Side-chain replacements in an antibody Fv modelled against the abscisic acid receptor PYL3

A phenylalanine on a helix of PYL3, an abscisic acid receptor from flowering plants, sits where both chains of the starting antibody meet the target, flanked by loops and charged residues. All structures and binding outcomes here are computational estimates, and none has been measured.

Target sequence: MVEVGGGAAEAAAGRRWRLADERCDLRAAETEYVRRFHRHEPRDHQCSSAVAKHIKAPVHLVWSLVRRFDQPQLFKPFVSRCEMKGNIEIGSVREVNVKSGLPATRSTERLELLDDNEHILSVRFVGGDHRLKNYSSILTVHPEVIDGRPGTLVIESFVVDVPEGNTKDETCYFVEALLKCNLKSLAEVSERLVVKDQTEPLDR

Starting design: VH: EVQLQESGPGLVKPSQSLSLTCTVTGYSITKYLIINWLRQLPGNKLEWMGYIAKEGKTNYNPSLKRRISITRDTSKNQFFLQLNSVTTEDTATYYCARSSQLFPEILLYWGQGTSVTVSS VL: DIQMTQTTSSLSASLGDRVTISCRASQDITFLLNWYQQKPDGTVKLLIYYAFNLQSGVPSRFSGSGSGTDYSLTISNLDQDDIATYFCQQGAEYPPTFGGGTKLEIK

Structure prediction before any mutation:
């Protein structure tokens, strides 16, 4: 718990910027975003890390895809189908079917936070046949300028149990790989939307 | 550092069984390992043969499943390939490889390979 | 089974060059594509997993790209140590299958 006026607690533990494990491959400015927005408190049997992606699309386009908790297949390449009852709100649960592949076939996931003003999405995995136990993630998007045009920095961080027989490095590397695939796809979809928006007549 | 070493006879007669051993070092707990067997046939043809995973669960290439057996002795850090009723078409370099429990299709560490010739 | 095709069986290039090796799958494999290096002595090592993720200890001059059915391995600033045969492998369904390999020689 953040304590107002408790500077000693902040200095003693480094807890705010140490939520992500040492495997964060982020530039210095991106490290500050992780420190401010991507707090995880991994236990000894868990690992935590973050990935980042620079996307040549404005924040509103990128966020329009990310915020669709009910339709992760809009950008996540491994998702074949998603079912969610009701409206998108904190506590909503989605049932995700994964395309034919080796690690899993389905995942049950809960929306923990959706902040459309600050562009923060948090998800927790609560079931499925995958090995990602006690997985939770935070995704944020940040405006930036890329080559003189509006762009978006996306940061996604996670914490997860390290399976018996695996190392923290092995676990983090594989989760990072999955997230990198998702963010690469998000970039491709978002950037296609920029091209379509620029070329589509206003009266259509 | 993870090390895998294949061993066994280099020459086998047709219709006999091919038996190979993969010895794993650099691990403290081998019962969680997924060990794959692969072979490289003439013409650079790499073929996944199968794996053995925790609790002894196996998965075999359908093309071989009537002839192949993969077993293990985790007390000796050894994993075994048996291929029955071999023909000259089974002449290849044989590899064992370790994969991750999370992503068993990624072959992280390979042994050196051992050459086997099937010939009269 | 998913067929993996490496149409170029052999490449010859100079030290310092940039080369690209292509791999095509018979169906969409959704980034589940790995690259391996086999040295002339027969030793094999993982280079890239899931299309573009560099394995620990692999030099950054190796990179991967692609999506869907078409994937590539790029080697920049070729070094003598890169003399090898390069294989792609799909991990989207069992049995995992390999391309026929691309042999890289330094002139």
């Amino acid at each position: 718990m953040v304590e107002v006026g408790g500077g000693a607690a902040e200095a003693a533990a480094g807890r705010r910027w140490r939520l992500a494990d040492e495997r964060c491959d982020l530039r210095a400015a991106e490290t500050e975003y992780v420190r401010r927005f991507h707090r995880h408190e991994p236990r000894d049997h868990q690992c935590s890390s973050a990935v980042a992606k620079h996307i040549k699309a404005p924040v509103h386009l990128v966020w329009s895809l990310v915020r669709r908790f009910d339709q992760p297949q809009l950008f996540k390449p491994f998702v074949s189908r998603c079912e969610m009852k009701g409206n998108i709100e904190i506590g909503s649960v989605r049932e995700v079917n994964v395309k034919s592949g080796l690690p899993a076939t389905r995942s049950t996931e809960r929306l923990e936070l959706l902040d459309d003003n600050e562009h923060i999405l948090s998800v927790r995995f609560v079931g499925g046949d995958h090995r990602l136990k006690n997985y939770s993630s935070i995704l944020t998007v940040h405006p930036e300028v890329i080559d003189g045009r509006p762009g978006t920095l996306v940061i996604e961080s996670f914490v997860v149990d390290v399976p018996e027989g695996n190392t923290k490095d092995e676990t983090c590397y594989f989760v990072e790989a999955l997230l990198k695939c998702n963010l690469k796809s998000l970039a491709e979809v978002s950037e296609r939307l920029v091209v379509k928006d620029q070329t589509e007549p206003l009266d259509r | 550092e993870v090390q895998l070493q294949e061993s066994g006879p280099g020459l086998v007669k047709p219709s006999q069984s091919l038996s190979l051993t993969c010895t794993v070092t650099g691990y403290s707990i081998t019962k969680y390992l997924i060990i794959n067997w692969l072979r490289q046939l003439p013409g650079n043809k790499l073929e996944w043969m199968g794996y053995i995973a925790k609790e002894g669960k196996t998965n075999y290439n359908p093309s071989l499943k009537r002839r192949i057996s993969i077993t293990r002795d985790t007390s000796k850090n050894q994993f075994f390939l048996q291929l029955n009723s071999v023909t000259t078409e089974d002449t290849a370099t044989y590899y064992c490889a370790r994969s991750s429990q999370l992503f068993p299709e990624i072959l992280l560490y390979w042994g050196q390979g051992t050459s086997v010739t099937v010939s009269s | 089974d998913i067929q993996m095709t490496q149409t170029t069986s052999s490449l010859s290039a100079s030290l310092g060059d940039r080369v690209t090796i292509s791999c095509r799958a018979s169906q969409d494999i959704t980034f589940l594509l790995n690259w391996y290096q086999q040295k002339p002595d027969g030793t094999v090592k993982l280079l890239i997993y899931y299309a573009f993720n560099l394995q620990s200890g692999v030099p950054s001059r190796f990179s991967g790209s692609g999506s869907g059915t078409d994937y590539s391995l790029t080697i920049s600033n070729l070094d003598q140590d890169d003399i090898a045969t390069y294989f792609c492998q799909q991990g989207a369904e069992y049995p995992p299958t390999f391309g026929g390999g691309t042999k890289l020689e330094i002139k």

Numbering runs sequentially along each chain rather than by an antibody scheme. Antibody residues are labelled heavy-chain or light-chain, and all others belong to the target. Each trial is compared with the reference, the best design so far.

Trial 1 changes light-chain asparagine 53 to aspartate, where the asparagine rests against target Ala177. The model reports essentially unaltered binding, and the reference stands. Aspartate keeps that contact and adds a salt bridge to Lys180, whose benefit may be offset by the cost of shedding water.

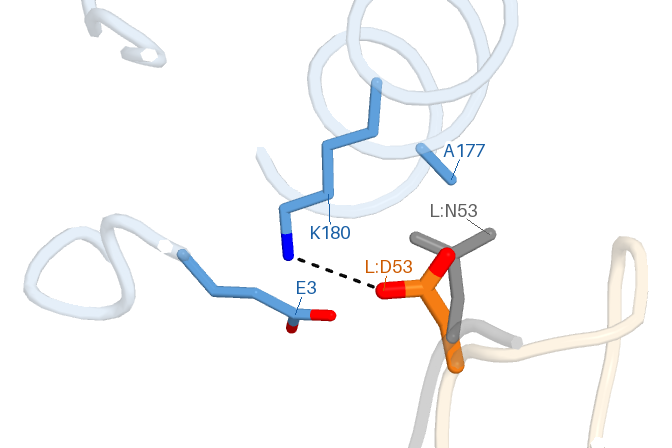
Light-chain asparagine 53 to aspartate near target Ala177 and Lys180, with the old side chain gray, the new one orange and target residues blue. Dashes in these pictures mark polar contacts in a single prediction; the text follows the consensus of the predictions, so the two can differ.

Trial 2 changes light-chain tyrosine 49 to glutamine, at a framework position touching target Phe174 and Ala177. The replacement is predicted to tighten binding and enters the reference. Glutamine lies against Tyr173, which gains hydrogen bonds from the backbone of light-chain residues 53 and 54. The slimmer side chain probably lets this loop settle against the helix.

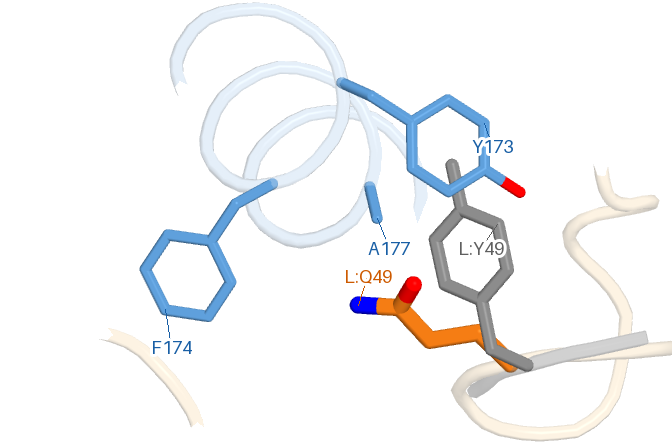
Light-chain tyrosine 49 to glutamine, with target Tyr173, Phe174 and Ala177.

Trial 3 changes light-chain phenylalanine 52 to lysine, removing a ring that lies across target Lys180, Cys181 and Lys184. Predicted binding is sharply down, and the replacement is dropped. No reliable complex emerges, plausibly because a positive charge between two lysines displaces nonpolar packing.

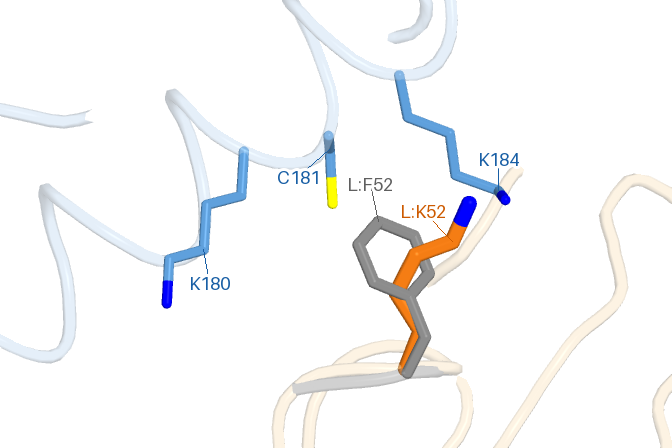
Light-chain phenylalanine 52 to lysine, overlaid on the earlier pose, with target Lys180, Cys181 and Lys184.

Trial 4 combines heavy-chain glutamine 101 to arginine, light-chain tyrosine 50 to tryptophan and light-chain asparagine 53 to isoleucine. The originals contact, respectively, target Arg131 and the Glu164 backbone, Phe174 and Leu178, and Tyr173 and Ala177. The model gives greatly impaired binding, so none is kept. Arginine finds no stable partner, perhaps repelled by Arg131, tryptophan shifts away from Phe174, and the backbone bond to Tyr173 disappears.

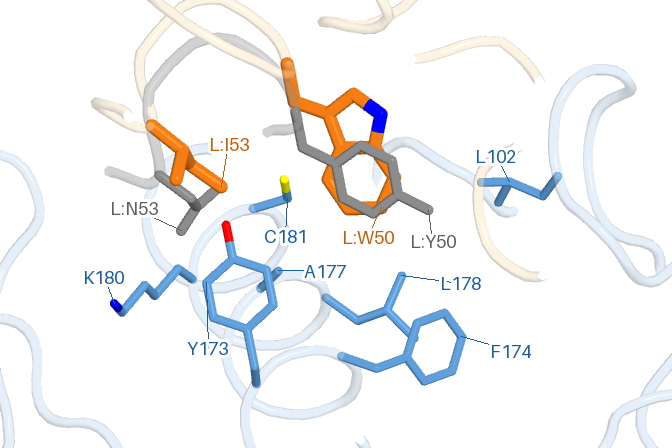
Light-chain tyrosine 50 to tryptophan and asparagine 53 to isoleucine, with target Tyr173, Phe174, Ala177, Leu178 and Cys181.

Trial 5 combines heavy-chain leucine 102 to valine, heavy-chain phenylalanine 103 to leucine and light-chain glycine 91 to leucine. Both heavy-chain residues touch target Phe174, the leucine also meets Pro163 and Thr171, and the glycine grazes Gly101. Together the replacements loosen modelled binding severely and are discarded. The new heavy-chain Leu103 still reaches Phe174, but valine loses all three of its predecessor's contacts and may be too short.

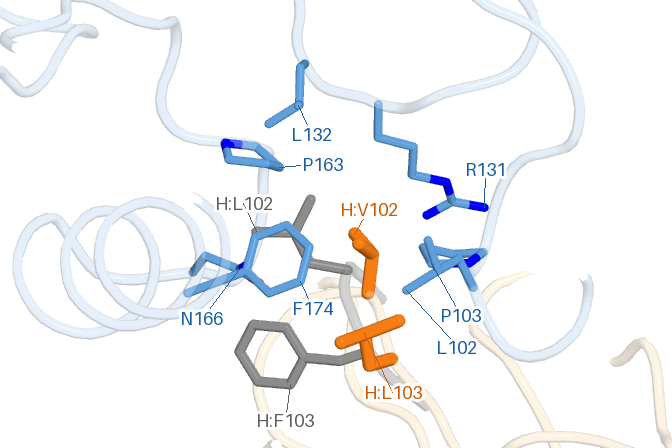
Heavy-chain leucine 102 to valine and phenylalanine 103 to leucine, with target Pro103, Arg131, Pro163 and Phe174.

Trial 6 combines heavy-chain isoleucine 29 to lysine, light-chain leucine 32 to asparagine and light-chain alanine 92 to tyrosine. The isoleucine has no lasting target contact, the leucine touches Phe78 and Gly101, and the alanine shares a backbone hydrogen bond with Gly101. Predicted binding is up, and all three join the reference. Lysine forms a salt bridge with Glu164, asparagine bonds to the Gly101 backbone, and tyrosine covers Ser100 and Gly101. Each seems suited to these polar loops, but their contributions cannot be separated.

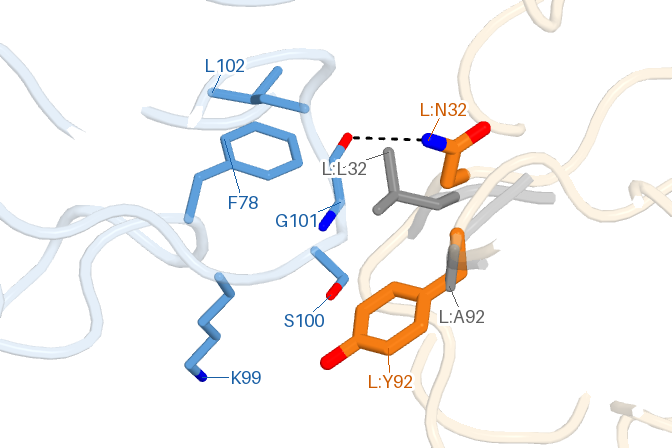
Light-chain leucine 32 to asparagine and alanine 92 to tyrosine, with target Phe78, Ser100 and Gly101.

Trial 7 changes heavy-chain tyrosine 32 to isoleucine, where the ring leans on target Glu164. The model returns impaired binding, and tyrosine stays. Isoleucine makes no persistent contact, suggesting that a short, branched side chain cannot stand in for the ring.

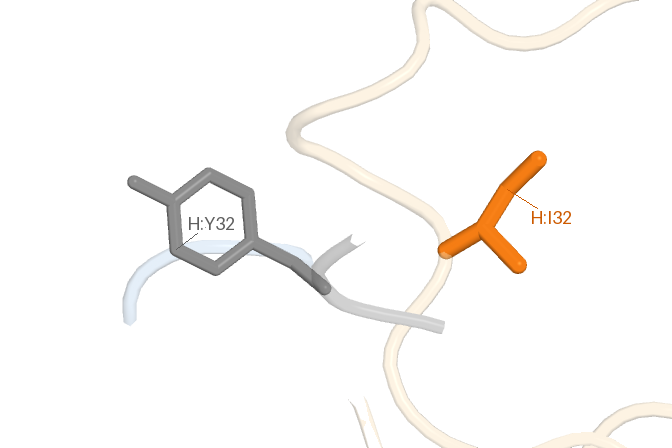
Heavy-chain tyrosine 32 to isoleucine, with the old binder overlaid on the new pose and no target residue close enough to draw.

Trial 8 changes light-chain glycine 91 to alanine, at a position now without stable target contact. The added methyl group tightens computed binding and is carried forward. Alanine makes no lasting contact either, but heavy-chain Gln101 gains packing against Pro163 and a backbone hydrogen bond to Asn166. The effect is presumably indirect, perhaps through steadier loops.

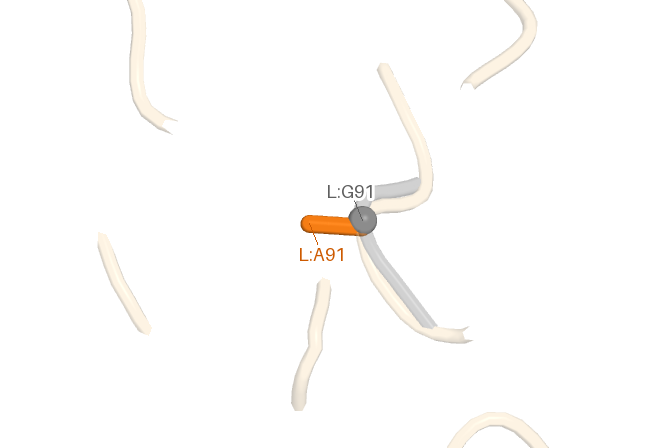
Light-chain glycine 91 to alanine, with no target residue close enough to draw.

Trial 9 combines heavy-chain leucine 102 to phenylalanine, heavy-chain tyrosine 109 to aspartate and light-chain asparagine 32 to threonine. The leucine sits among target Arg131, Pro163, Thr171 and Phe174, the tyrosine brushes Glu170, and the asparagine bonds to the Gly101 backbone. Predicted binding is down, and the reference is retained. Phenylalanine keeps the same neighbours, but threonine lacks the Gly101 bond and heavy-chain Lys29 loses its salt bridge. Either loss could contribute.

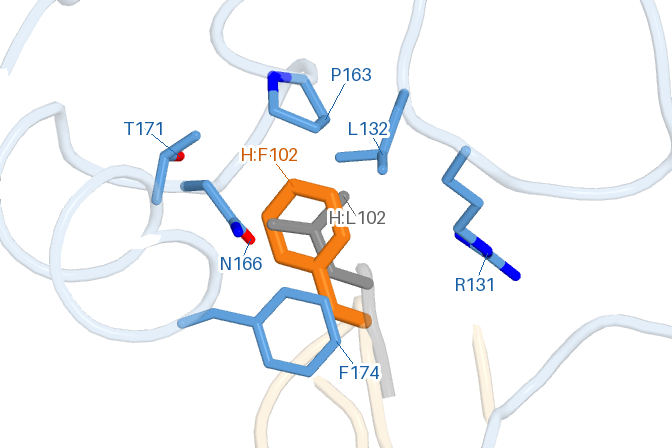
Heavy-chain leucine 102 to phenylalanine, with target Arg131, Pro163, Thr171 and Phe174.

Trial 10 combines heavy-chain tyrosine 27 to phenylalanine, light-chain asparagine 53 to leucine and light-chain glutamine 55 to alanine. The tyrosine hydrogen-bonds to the target Gly165 backbone, and both light-chain residues bond to Tyr173. Modelled binding is badly impaired, and the set is rejected. No dependable pose is found, possibly because polar groups are stripped from two parts of the interface at once.

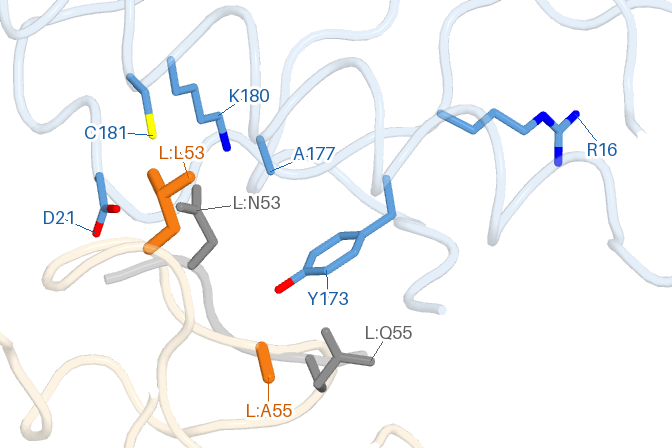
Light-chain asparagine 53 to leucine and glutamine 55 to alanine, with target Tyr173, Ala177 and Lys180.

Trial 11 changes light-chain asparagine 53 to arginine, where the asparagine touches target Ala177 and bonds through its backbone to Tyr173. The replacement is expected to loosen binding drastically and is not kept. The complex cannot be placed with confidence. Since aspartate was tolerated earlier, bulk and positive charge near Lys180 are likely causes.

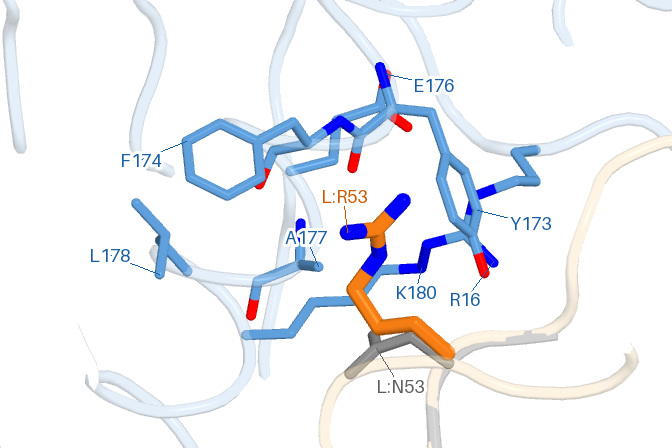
Light-chain asparagine 53 to arginine, overlaid on the earlier pose, with target Tyr173, Ala177 and Lys180.

Trial 12 changes heavy-chain tyrosine 32 to histidine, again altering the ring beside target Glu164. Predicted binding is roughly flat, leaving the reference unchanged. Histidine packs against Glu164 and hydrogen-bonds to it, so a polar ring apparently serves where isoleucine does not.

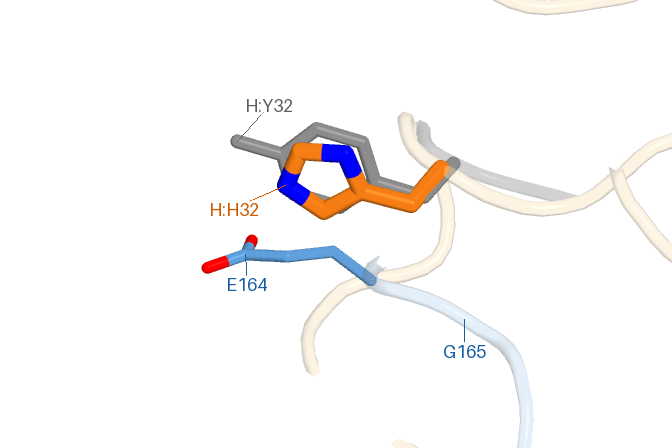
Heavy-chain tyrosine 32 to histidine, with target Glu164 and Gly165.

Trial 13 combines heavy-chain tyrosine 32 to lysine, heavy-chain arginine 98 to histidine and light-chain asparagine 53 to isoleucine. The tyrosine touches target Glu164, the arginine pairs with Glu170 and bonds to the Gly165 backbone, and the asparagine meets Tyr173 and Ala177. The model shows strongly impaired binding, and none is adopted. The salt bridges to Glu170 and Glu164 both vanish, as does the backbone bond from light-chain 53 to Tyr173, and these losses probably act together.

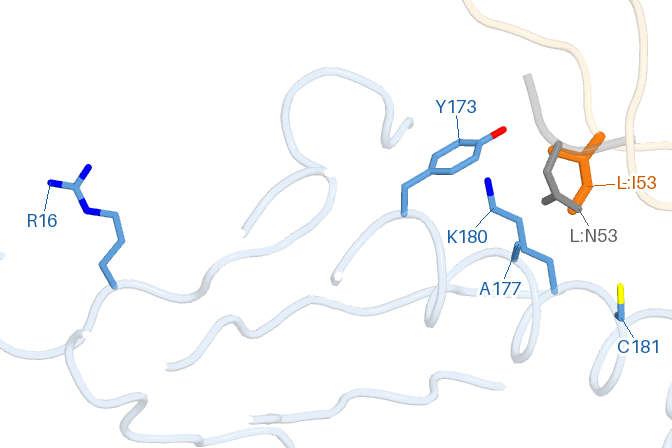
Light-chain asparagine 53 to isoleucine, with target Tyr173, Ala177 and Lys180.

Trial 14 combines heavy-chain tyrosine 27 to asparagine, light-chain tyrosine 50 to leucine and light-chain phenylalanine 52 to glutamate. These rings contact, respectively, target Gly165, a nonpolar patch (Phe78, Phe174, Ala177, Leu178 and Cys181), and Lys180, Cys181 and Lys184. The combination loosens predicted binding and is set aside. Asparagine keeps the Gly165 hydrogen bond, leucine reaches only Ala177 and Leu178, and glutamate pairs with Lys184. The new salt bridge seemingly cannot repay the lost packing.

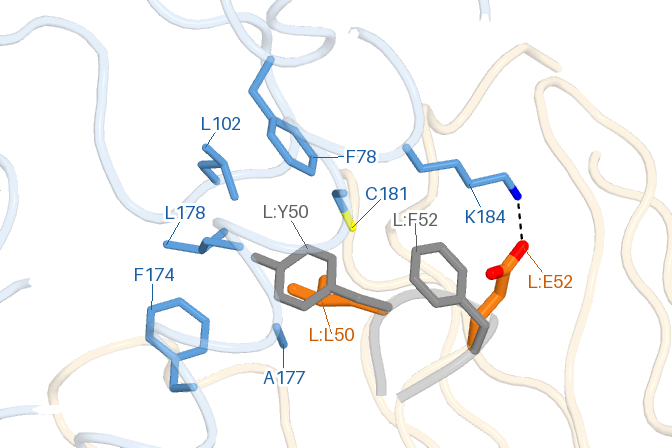
Light-chain tyrosine 50 to leucine and phenylalanine 52 to glutamate, with target Phe78, Phe174, Leu178, Cys181 and Lys184.

Trial 15 changes heavy-chain leucine 102 to tryptophan, amid target Arg131, Pro163, Thr171 and Phe174. Computed binding is down, and leucine remains. Tryptophan adds contact with Leu132 and a hydrogen bond to Asn166, but heavy-chain Tyr27, Lys29 and Arg98 lose contacts with Glu164 or Gly165. The same losses accompany phenylalanine in trial 9, suggesting that a ring here displaces that target loop.

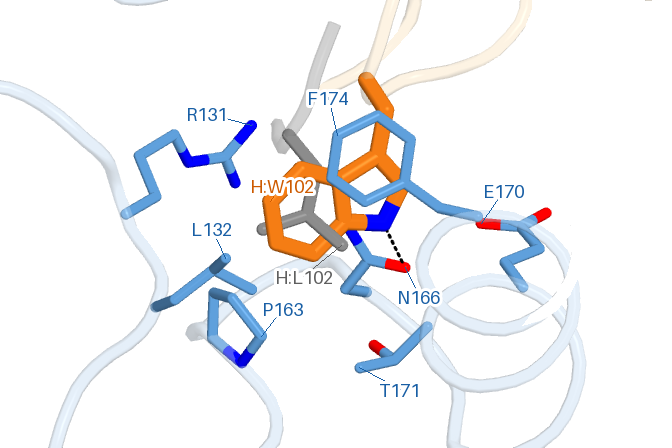
Heavy-chain leucine 102 to tryptophan, with target Arg131, Leu132, Pro163, Asn166 and Phe174.

Trial 16 combines heavy-chain glutamine 101 to tryptophan, heavy-chain phenylalanine 103 to methionine and light-chain asparagine 53 to isoleucine. The glutamine bonds to target Arg131 and Asn166, the phenylalanine touches Pro103 and Phe174, and the asparagine meets Tyr173 and Ala177. The model indicates impaired binding, and the reference holds. Methionine keeps both contacts, but the bonds from the other two positions to Asn166 and Tyr173 are lost, which may outweigh the added packing.

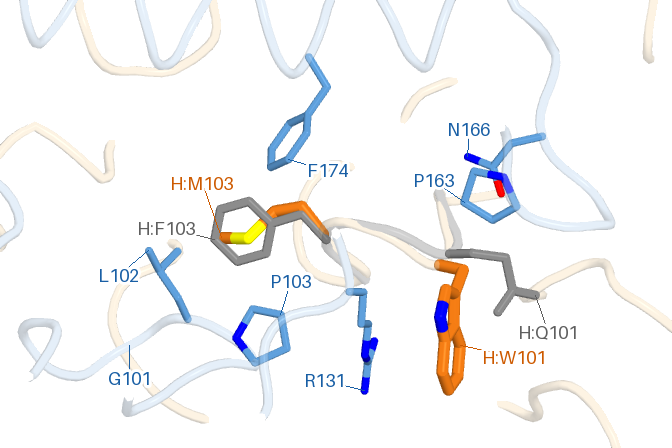
Heavy-chain glutamine 101 to tryptophan and phenylalanine 103 to methionine, with target Pro103, Arg131, Pro163, Asn166 and Phe174.

The best design is the reference from trial 8, carrying heavy-chain Lys29 and light-chain Asn32, Gln49, Ala91 and Tyr92. It is predicted to bind far better than the start, with a confidently modelled interface.

Final design: VH: EVQLQESGPGLVKPSQSLSLTCTVTGYSKTKYLIINWLRQLPGNKLEWMGYIAKEGKTNYNPSLKRRISITRDTSKNQFFLQLNSVTTEDTATYYCARSSQLFPEILLYWGQGTSVTVSS VL: DIQMTQTTSSLSASLGDRVTISCRASQDITFNLNWYQQKPDGTVKLLIQYAFNLQSGVPSRFSGSGSGTDYSLTISNLDQDDIATYFCQQAYEYPPTFGGGTKLEIK

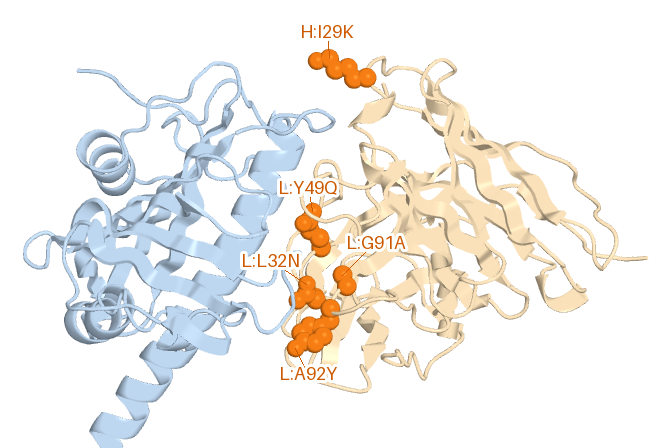
The final complex, with the target pale blue, the binder pale orange and side chains that differ from the start as orange spheres.

The predictions favor nonpolar cover for the target helix, with heavy-chain Leu102 and Phe103 on Phe174, light-chain Tyr50 across the adjoining patch, and light-chain Phe52 over Cys181 and its neighbouring lysines. Near Tyr173 they favor modest polar side chains at light-chain 49, 53 and 55. Target Glu164 and Glu170 are met by positive partners at heavy-chain 29 and 98, with a polar ring at heavy-chain 32. Heavy-chain Tyr27 and Gln101 and light-chain Asn32 supply hydrogen bonds to the loops, while light-chain 91 does better with alanine than glycine. Several of these preferences rest only on combined replacements.

The predictions disfavor positive charge at light-chain 52 or 53, tryptophan at heavy-chain 102 and isoleucine at heavy-chain 32. Less certainly, they also argue against nonpolar residues at light-chain 53 and against giving up broad aromatic packing for a salt bridge.